Designing a small binder for ribosomal RNA small subunit methyltransferase A

The surface this binder covers is a patch of helices and neighboring loops on ribosomal RNA small subunit methyltransferase A from Lygus hesperus. The binder is a 64-residue helical miniprotein. All structures are models, and computation rather than experiment decides whether a change helps, harms or preserves binding.

Target sequence: MTYRHLLFMQQRLMAQLRLGYKDKFSLYVDKKRHVIDCTALCMSCNRLEQETLGHFILLCPIYKPYRLHYLQRFVPESCTIPAERVDSTMLDLLNCSDDLDKVAAICRYVRSALRLRSFSLNE

Starting binder: QQKKISEEEKKILKKNMRAFLRTGDPEFAEVFGKYLTKEQLKILVDVAKEEDHPFYEFFKKYLQ

Structure prediction before any mutation:
């Protein structure tokens, strides 16, 4: 896989993440379509929180090791983000047009978290 | 509240850890070994033993 193909796939994923403010969002990772219903409760953490993009990337405790590994330098420890700052924190994170290292980190987090989620759902 | 693990959370955590072990990715073994609490690592080691998973000895060392 060439670096240009990898960059294209990462930019496509970033575009999908930036459009995921609706009731559902679809992400294509590892030749698989992952659909997350933002109106449904997150089945991973049992905190009775909707599985929004903000929950999935910044808040869900099951993915905390991935956040610490990939995202720590861009978003400080997420356990203290107040609810009213989640959306703005997400916008700041996704606003990374020229930072290829940040793009790669976000995409690797999403790939790792979705892969775990897919195994947990057995689909 | 602080790091309390209810029986419901423990059940969900075991399900997710079983799924994680079945991914078989060694990069993730290192990530989980570094960032899980000791209580969570004990659960992961128990699940790895039940699964007869090759990462069992790796995670057991983190409980040292």
């Amino acid at each position: 896989m060439t670096y240009r193909h990898l960059l294209f796939m990462q930019q496509r994923l970033m575009a999908q993440l930036r459009l995921g403010y609706k009731d559902k969002f679809s992400l294509y990772v590892d030749k698989k379509r992952h659909v997350i219903d933002c109106t449904a409760l997150c089945m991973s953490c049992n905190r009775l929180e909707q599985e929004t993009l903000g929950h999935f990337i910044l808040l869900c405790p099951i993915y905390k090791p991935y956040r610490l590994h990939y995202l720590q330098r861009f978003v400080p420890e997420s356990c203290t983000i107040p609810a009213e700052r989640v959306d703005s924190t997400m916008l700041d994170l996704l606003n990374c047009s020229d930072d290829l290292d940040k793009v790669a980190a976000i995409c690797r987090y999403v790939r790792s978290a979705l892969r775990l989620r897919s195994f947990s759902l057995n689909e | 509240q602080q790091k309390k693990i209810s029986e419901e959370e423990k059940k969900i955590l075991k399900k997710n850890m079983r799924a994680f072990l079945r991914t078989g990715d060694p990069e993730f073994a290192e990530v989980f070994g570094k960032y899980l609490t000791k209580e969570q690592l004990k659960i992961l080691v128990d699940v790895a033993k039940e699964e007869d998973h090759p990462f069992y000895e790796f995670f057991k060392k983190y409980l040292q």

Each round changes the current lead, initially the starting binder, and is compared with it. Changed positions always belong to the binder, and the residues they contact belong to the target.

Round 1. Problem: In the first helix, A19 rests against target F119 and S120. What does A to V at position 19 do? Solution: The variant ranks worse and is set aside. It has no reliable modelled placement on the target. Valine adds two methyl groups close to the backbone, which may be too much for a close-fitting site.

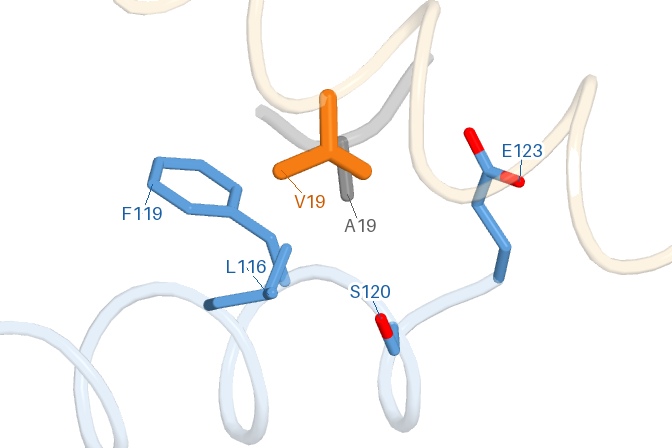
A to V at position 19 near target L116, F119, S120 and E123, with the old side chain gray, the new one orange and target residues blue. Here and below, any dashes link polar atoms that lie close in one sampled model; a bond that most other predictions lack is treated as absent in the text.

Round 2. Problem: Binder F20, also in the first helix, only grazes target Y66 and L116. How does F to W at position 20 fare? Solution: It scores below the current lead, and its position on the target is uncertain. A light contact need not mean spare room, and the larger ring may be hard to accommodate.

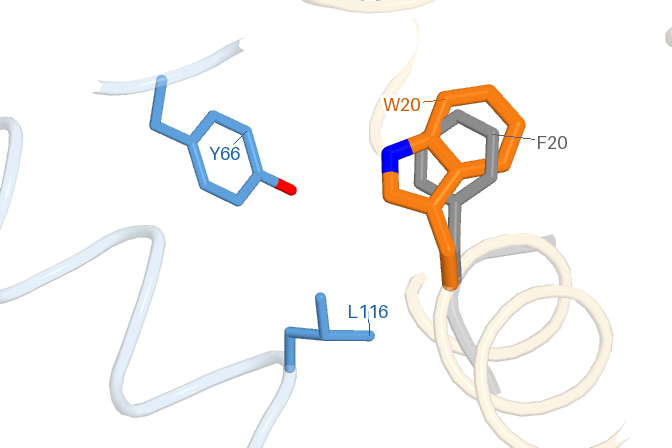
F to W at position 20, beside target Y66 and L116.

Round 3. Problem: In the second helix, F28 lies against target Y66. What follows from F to W at position 28? Solution: Computed binding goes down, so the starting binder stays. No dependable complex emerges to explain why, though tryptophan's bulk is a plausible cause.

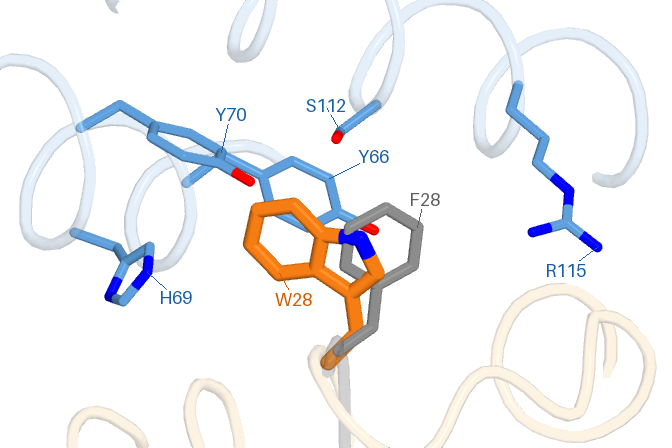
F to W at position 28, near target Y66, Y70 and R115.

Round 4. Problem: The first helix takes E to S at position 8, I to A at position 12 and T to N at position 23. E8 has no steady partner, I12 touches target N46, and T23 touches F119 and makes a backbone hydrogen bond to R115. What is the effect? Solution: The variant ranks far better and becomes the current lead. S8 hydrogen-bonds to N46, including its backbone, and A12 fits against C45 and N46. N23 keeps F119 and hydrogen-bonds to E123. Binder E9 gains a salt bridge to R47 and binder L36 reaches P65, while binder R22 leaves F119. Smaller side chains probably let the helix settle against the target loop, but the credit cannot be divided among the changes.

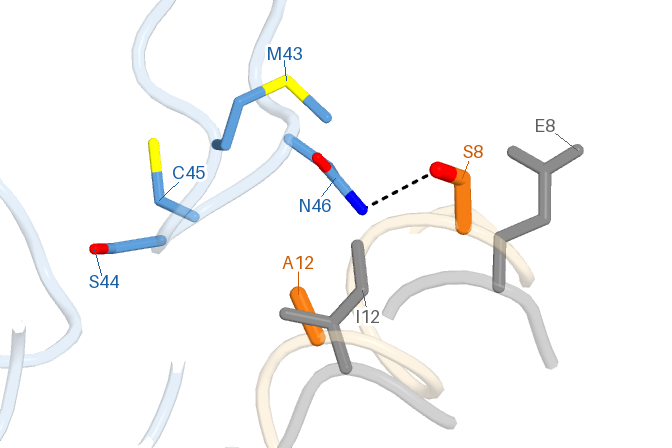
I to A at position 12 and E to S at position 8, beside target S44, C45 and N46.

Round 5. Problem: Binder E9 both leans on target R47 and forms a salt bridge with it. What comes of E to D at position 9? Solution: The change is predicted to impair binding here and is dropped. D9, one carbon shorter, keeps the salt bridge but loses the packing, which may matter in this particular design.

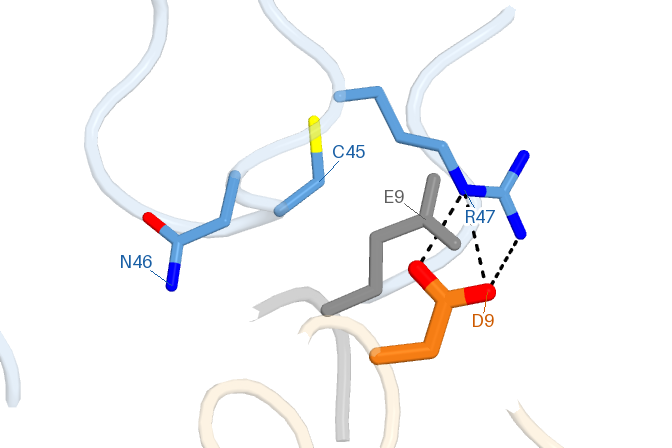
E to D at position 9, near target N46 and R47.

Round 6. Problem: Consider K to R at position 15, F to L at position 20 and F to D at position 28. K15 hydrogen-bonds to the backbone of target S120, F20 skims Y66 and L116, and F28 now touches Y66 and Y70. How does the set rank? Solution: It ranks better, and all three changes carry forward. R15 hydrogen-bonds to S120 and the M43 backbone, while L20 stays in light contact. D28 hydrogen-bonds to Y66 and forms a salt bridge with R115, and binder V31 gains Y66. A carboxylate plausibly suits a site bordered by a hydroxyl and a positive charge, though its contribution is not isolated.

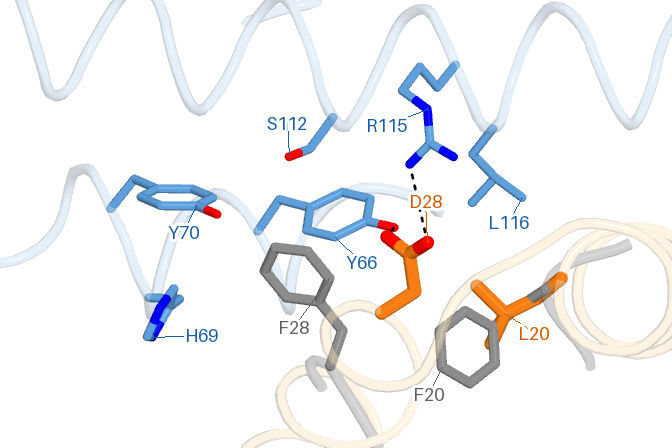
F to D at position 28 and F to L at position 20, near target Y66, R115 and L116.

Round 7. Problem: R15 bonds to target M43 and S120, L20 brushes Y66 and L116, and V31 sits on P65, Y66 and H69. What happens with R to Y at position 15, L to F at position 20 and V to T at position 31? Solution: The variant scores far below the current lead, with no trustworthy placement. Losing arginine's hydrogen bond donors or putting a hydroxyl against a nonpolar patch could be responsible, as could the returning ring at 20.

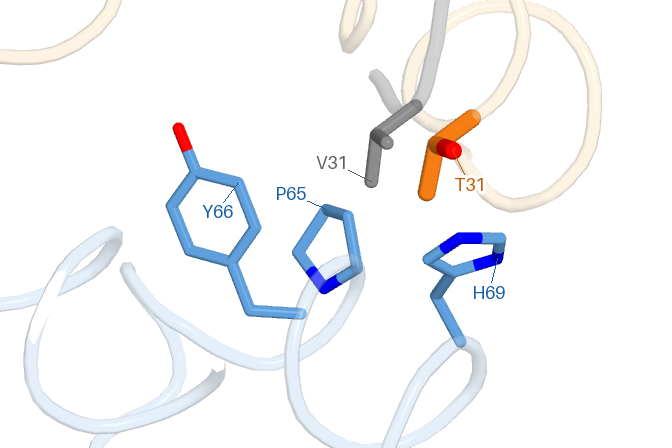
V to T at position 31, beside target P65, Y66 and H69.

Round 8. Problem: Y35, in the second helix, covers target P65, L68 and H69. What does Y to I at position 35 do? Solution: Computed binding falls sharply, and the model cannot place the binder with confidence. Isoleucine is hydrophobic but short and branched, so it probably cannot replace a flat ring spanning three residues.

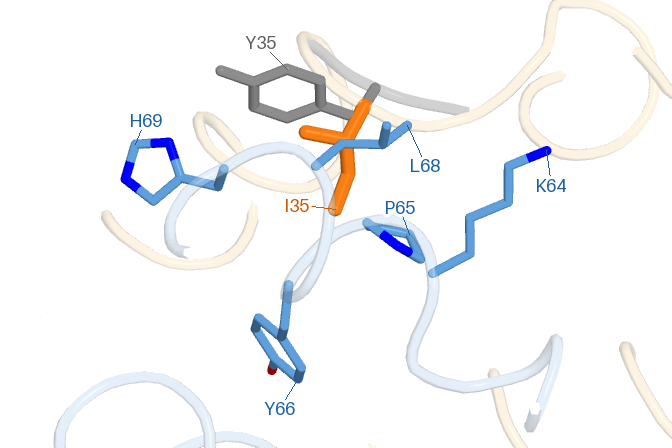
Y to I at position 35, overlaid on the earlier design's pose, near target P65, L68 and H69.

Round 9. Problem: L20 lightly touches target Y66 and L116, R22 now forms a salt bridge with E123, and F32 rests on P65 and Y66. What results from L to F at position 20, R to L at position 22 and F to I at position 32? Solution: The variant ranks worse and is discarded. F20 and I32 keep the same partners, while L22 trades the salt bridge for contact with F119. Binder N23 and D25 gain contacts with R115, but binder D28 loses its polar bonds to Y66 and R115, and V31 loses Y66. The lost polar pairings may outweigh the gains.

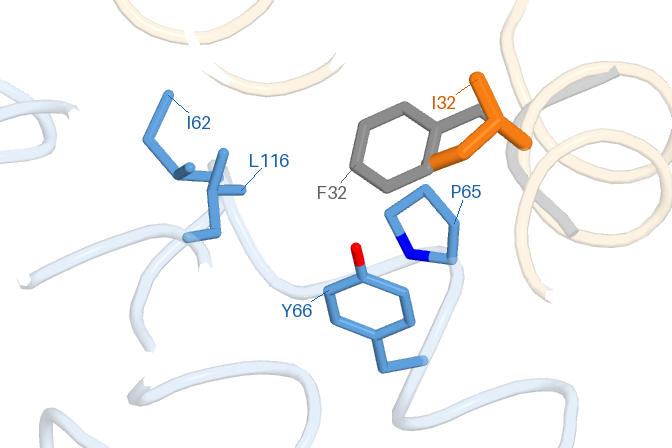
F to I at position 32, near target P65, Y66 and L116.

Round 10. Problem: A12 sits against target C45 and N46, N23 touches F119, and E27, in the second helix, hydrogen-bonds to Y70. How do A to L at position 12, N to D at position 23 and E to L at position 27 fare? Solution: Together they are predicted to be very damaging, and the binder docks differently. L12 lands on N122 and E123, D23 forms salt bridges with R111 and R115, and L27 lies on Y66, H69 and Y70. Leucine may be too large for the original site at 12, although any of the three could drive the shift.

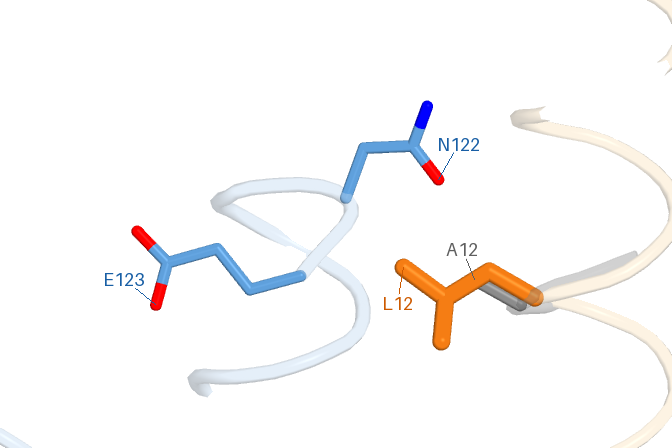
A to L at position 12, near target N122 and E123, with the earlier binder overlaid on the variant's pose.

Round 11. Problem: E9 still packs and pairs with target R47, but the current lead now carries R15, L20 and D28. What does E to D at position 9 do in this setting? Solution: It is predicted to improve binding, and the variant becomes the current lead. D9 again keeps only the salt bridge, and binder R15 loses its bond to S120. The contacts do not explain the reversal from round 5. The preferred length may depend on the rest of the binder, or the ranking may be imprecise.

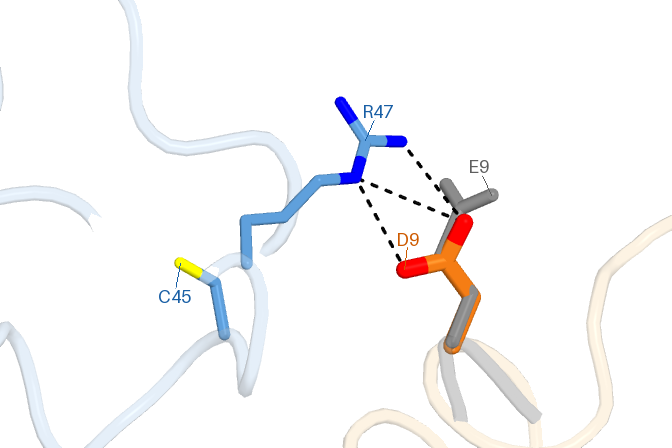
E to D at position 9, beside target C45 and R47.

Round 12. Problem: Try L to Y at position 13, V to I at position 31 and E to Y at position 39. L13 grazes target I62, V31 contacts P65, Y66 and H69, and E39, in the third helix, has no steady partner. What is the outcome? Solution: The variant ranks about level, and the current lead stays. Y13 meets I62 more fully, I31 adds Y70, and Y39 finds no partner. Among smaller shifts, binder F32 loses L116. Extra contact does not necessarily raise predicted binding.

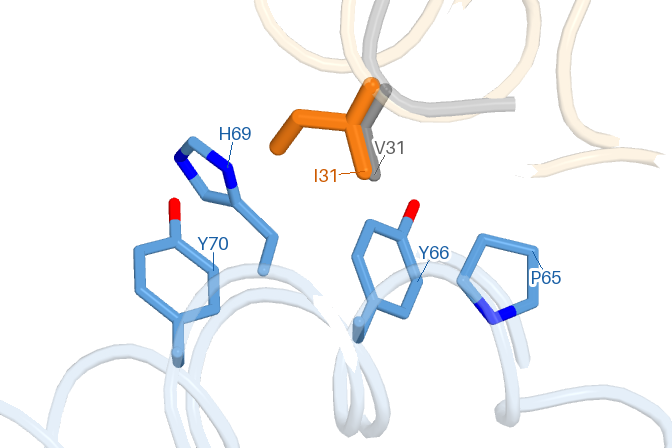
V to I at position 31, near target P65, Y66, H69 and Y70.

Round 13. Problem: D9 pairs with target R47, R15 now hydrogen-bonds to the backbone of M43 and S44, and R18 has no steady contact. What follows from D to E at position 9, R to L at position 15 and R to K at position 18? Solution: Computed binding goes down, and the changes are dropped. None of the new residues holds a steady contact, and binder L20 and F32 both lose L116. Leucine's side chain cannot hydrogen-bond to the loop, which is a likely cost alongside the missing salt bridge.

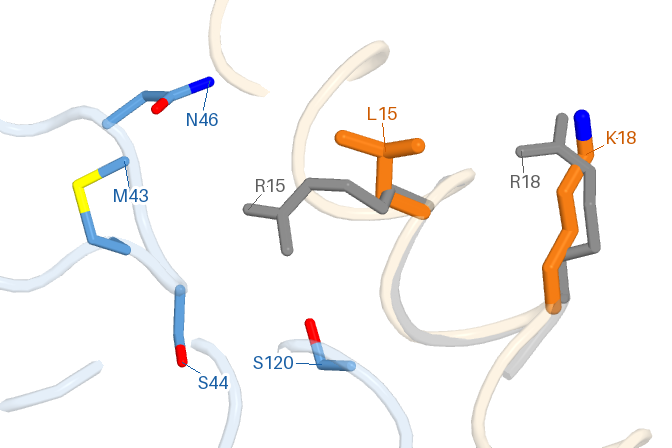
R to L at position 15 and R to K at position 18, near target M43, S44 and S120.

Round 14. Problem: L13 skims target I62, K14 has no lasting partner, and V31 covers P65, Y66 and H69. How does the binder respond to L to Y at position 13, K to R at position 14 and V to I at position 31? Solution: The set is predicted to be tolerated, without displacing the current lead. Y13 rests on I62, I31 reaches Y70, and R14 stays free. Binder Y35 gains a hydrogen bond to H69. These sites appear to have room that brings little reward when filled.

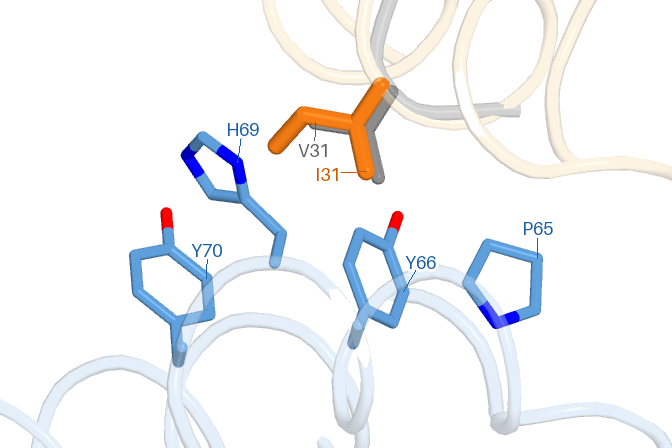
V to I at position 31, beside target P65, Y66, H69 and Y70.

Round 15. Problem: Binder I43, in the third helix, makes no steady target contact. What does I to V at position 43 do? Solution: Computed binding is essentially unchanged, so isoleucine stays. V43 is also away from the interface, where losing one methyl group probably matters little.

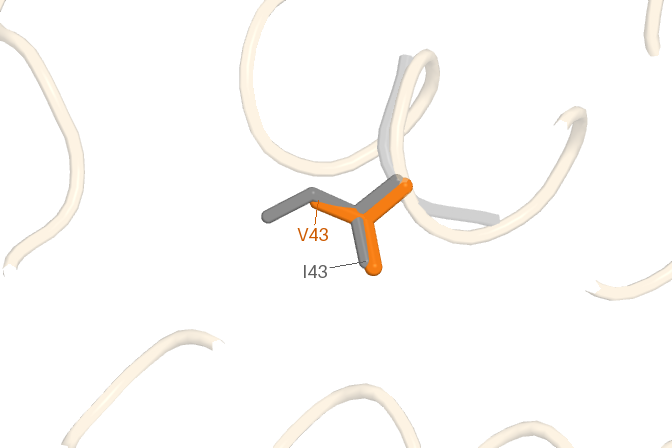
I to V at position 43, with no target residue close enough to draw.

Round 16. Problem: A12 nestles against target C45 and N46, L20 now packs against L116, and E27 just reaches Y70. What comes of A to E at position 12, L to I at position 20 and E to D at position 27? Solution: The variant ranks far worse. E12 only grazes C45, I20 keeps L116, and D27 has no steady partner. Binder R15 loses its bond to S44, although N23 gains one to R115. A long, charged side chain at 12 may push the helix off the loop, but the other changes could contribute.

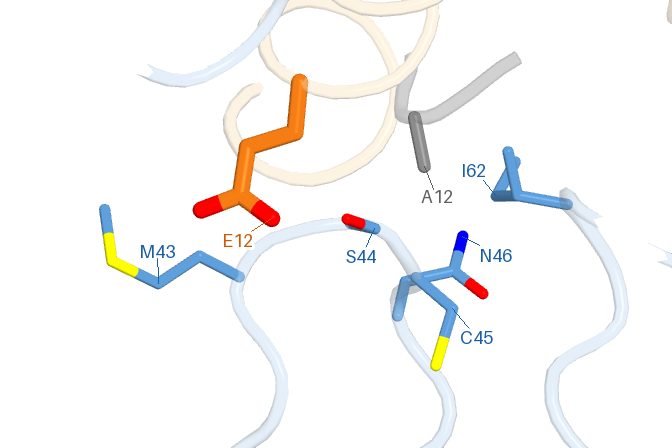
A to E at position 12, near target S44, C45 and N46.

Round 17. Problem: S8 hydrogen-bonds to the backbone of target N46, K11 brushes N46, and L20 contacts L116. How do S to D at position 8, K to R at position 11 and L to I at position 20 rank? Solution: They score far below the current lead. D8 and I20 keep only faint contacts, and R11 has no steady one. Elsewhere, binder D28 loses its salt bridge to R115, F32 loses L116 and L36 loses P65. Aspartate cannot donate a hydrogen bond as serine does, and isoleucine, shared with round 16, may fit the helix less well than leucine.

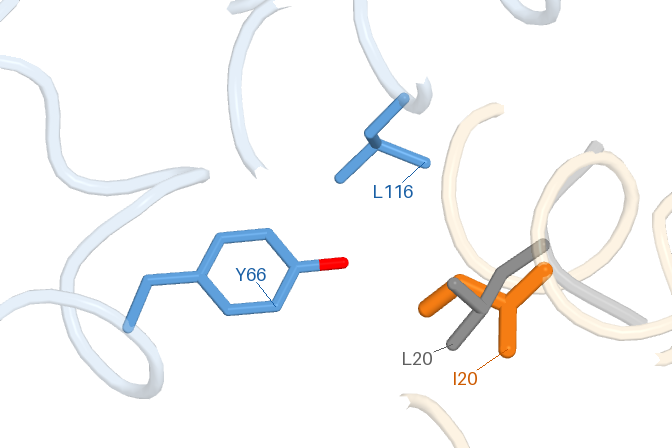
L to I at position 20, beside target Y66 and L116.

Round 18. Problem: V31 lies on target P65, Y66 and H69. What does V to I at position 31 do alone? Solution: It ranks about the same and is not adopted. I31 adds Y70 while binder F32 loses L116. Together with rounds 12 and 14, this suggests that either branched hydrophobic residue suits the site.

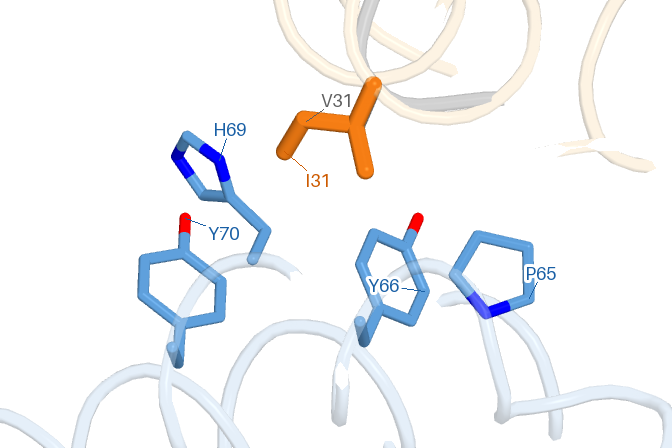
V to I at position 31, shown with target P65, Y66, H69 and Y70.

The best design overall is the lead from round 11, carrying S8, D9, A12, R15, L20, N23 and D28. It ranks far better than the start, and its interface is predicted with confidence.

Final binder: QQKKISESDKKALKRNMRALLRNGDPEDAEVFGKYLTKEQLKILVDVAKEEDHPFYEFFKKYLQ

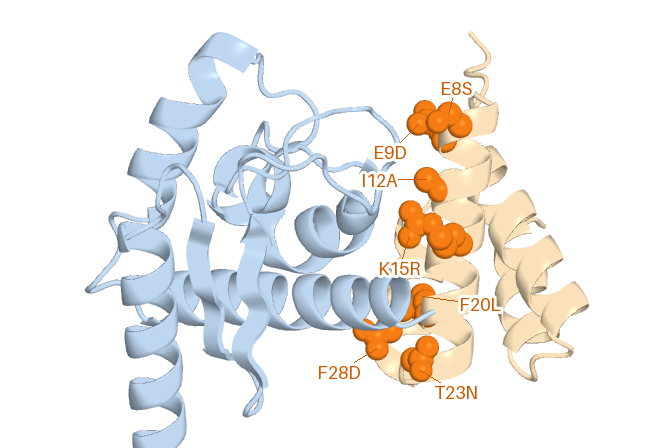
The whole final complex, with the target pale blue, the binder pale orange and side chains that differ from the start as orange spheres.

Along the target loop from M43 to R47, the predictions favor small residues and hydrogen bond donors: serine at binder position 8, alanine at 12 and arginine at 15, with an acid at 9 facing R47. Binder N16, never varied, links target S44, I62 and S120.

Against target L116, F119 and S120, they favor alanine at 19 and leucine at 20. The nearby charges are met by binder R22 and N23 at target E123, and by binder D25 and D28 at target R115. On the patch from target P65 to H69, the favored cover is nonpolar or aromatic: valine or isoleucine at 31, phenylalanine at 32 and tyrosine at 35, supported by L36.

The single changes argue against valine at 19, tryptophan at 20 or 28 and isoleucine at 35. Less certainly, because the evidence comes from combined changes, the predictions favor avoiding bulk or charge at 12, an acid at 8, isoleucine at 20 and the loss of arginine at 15 or 22.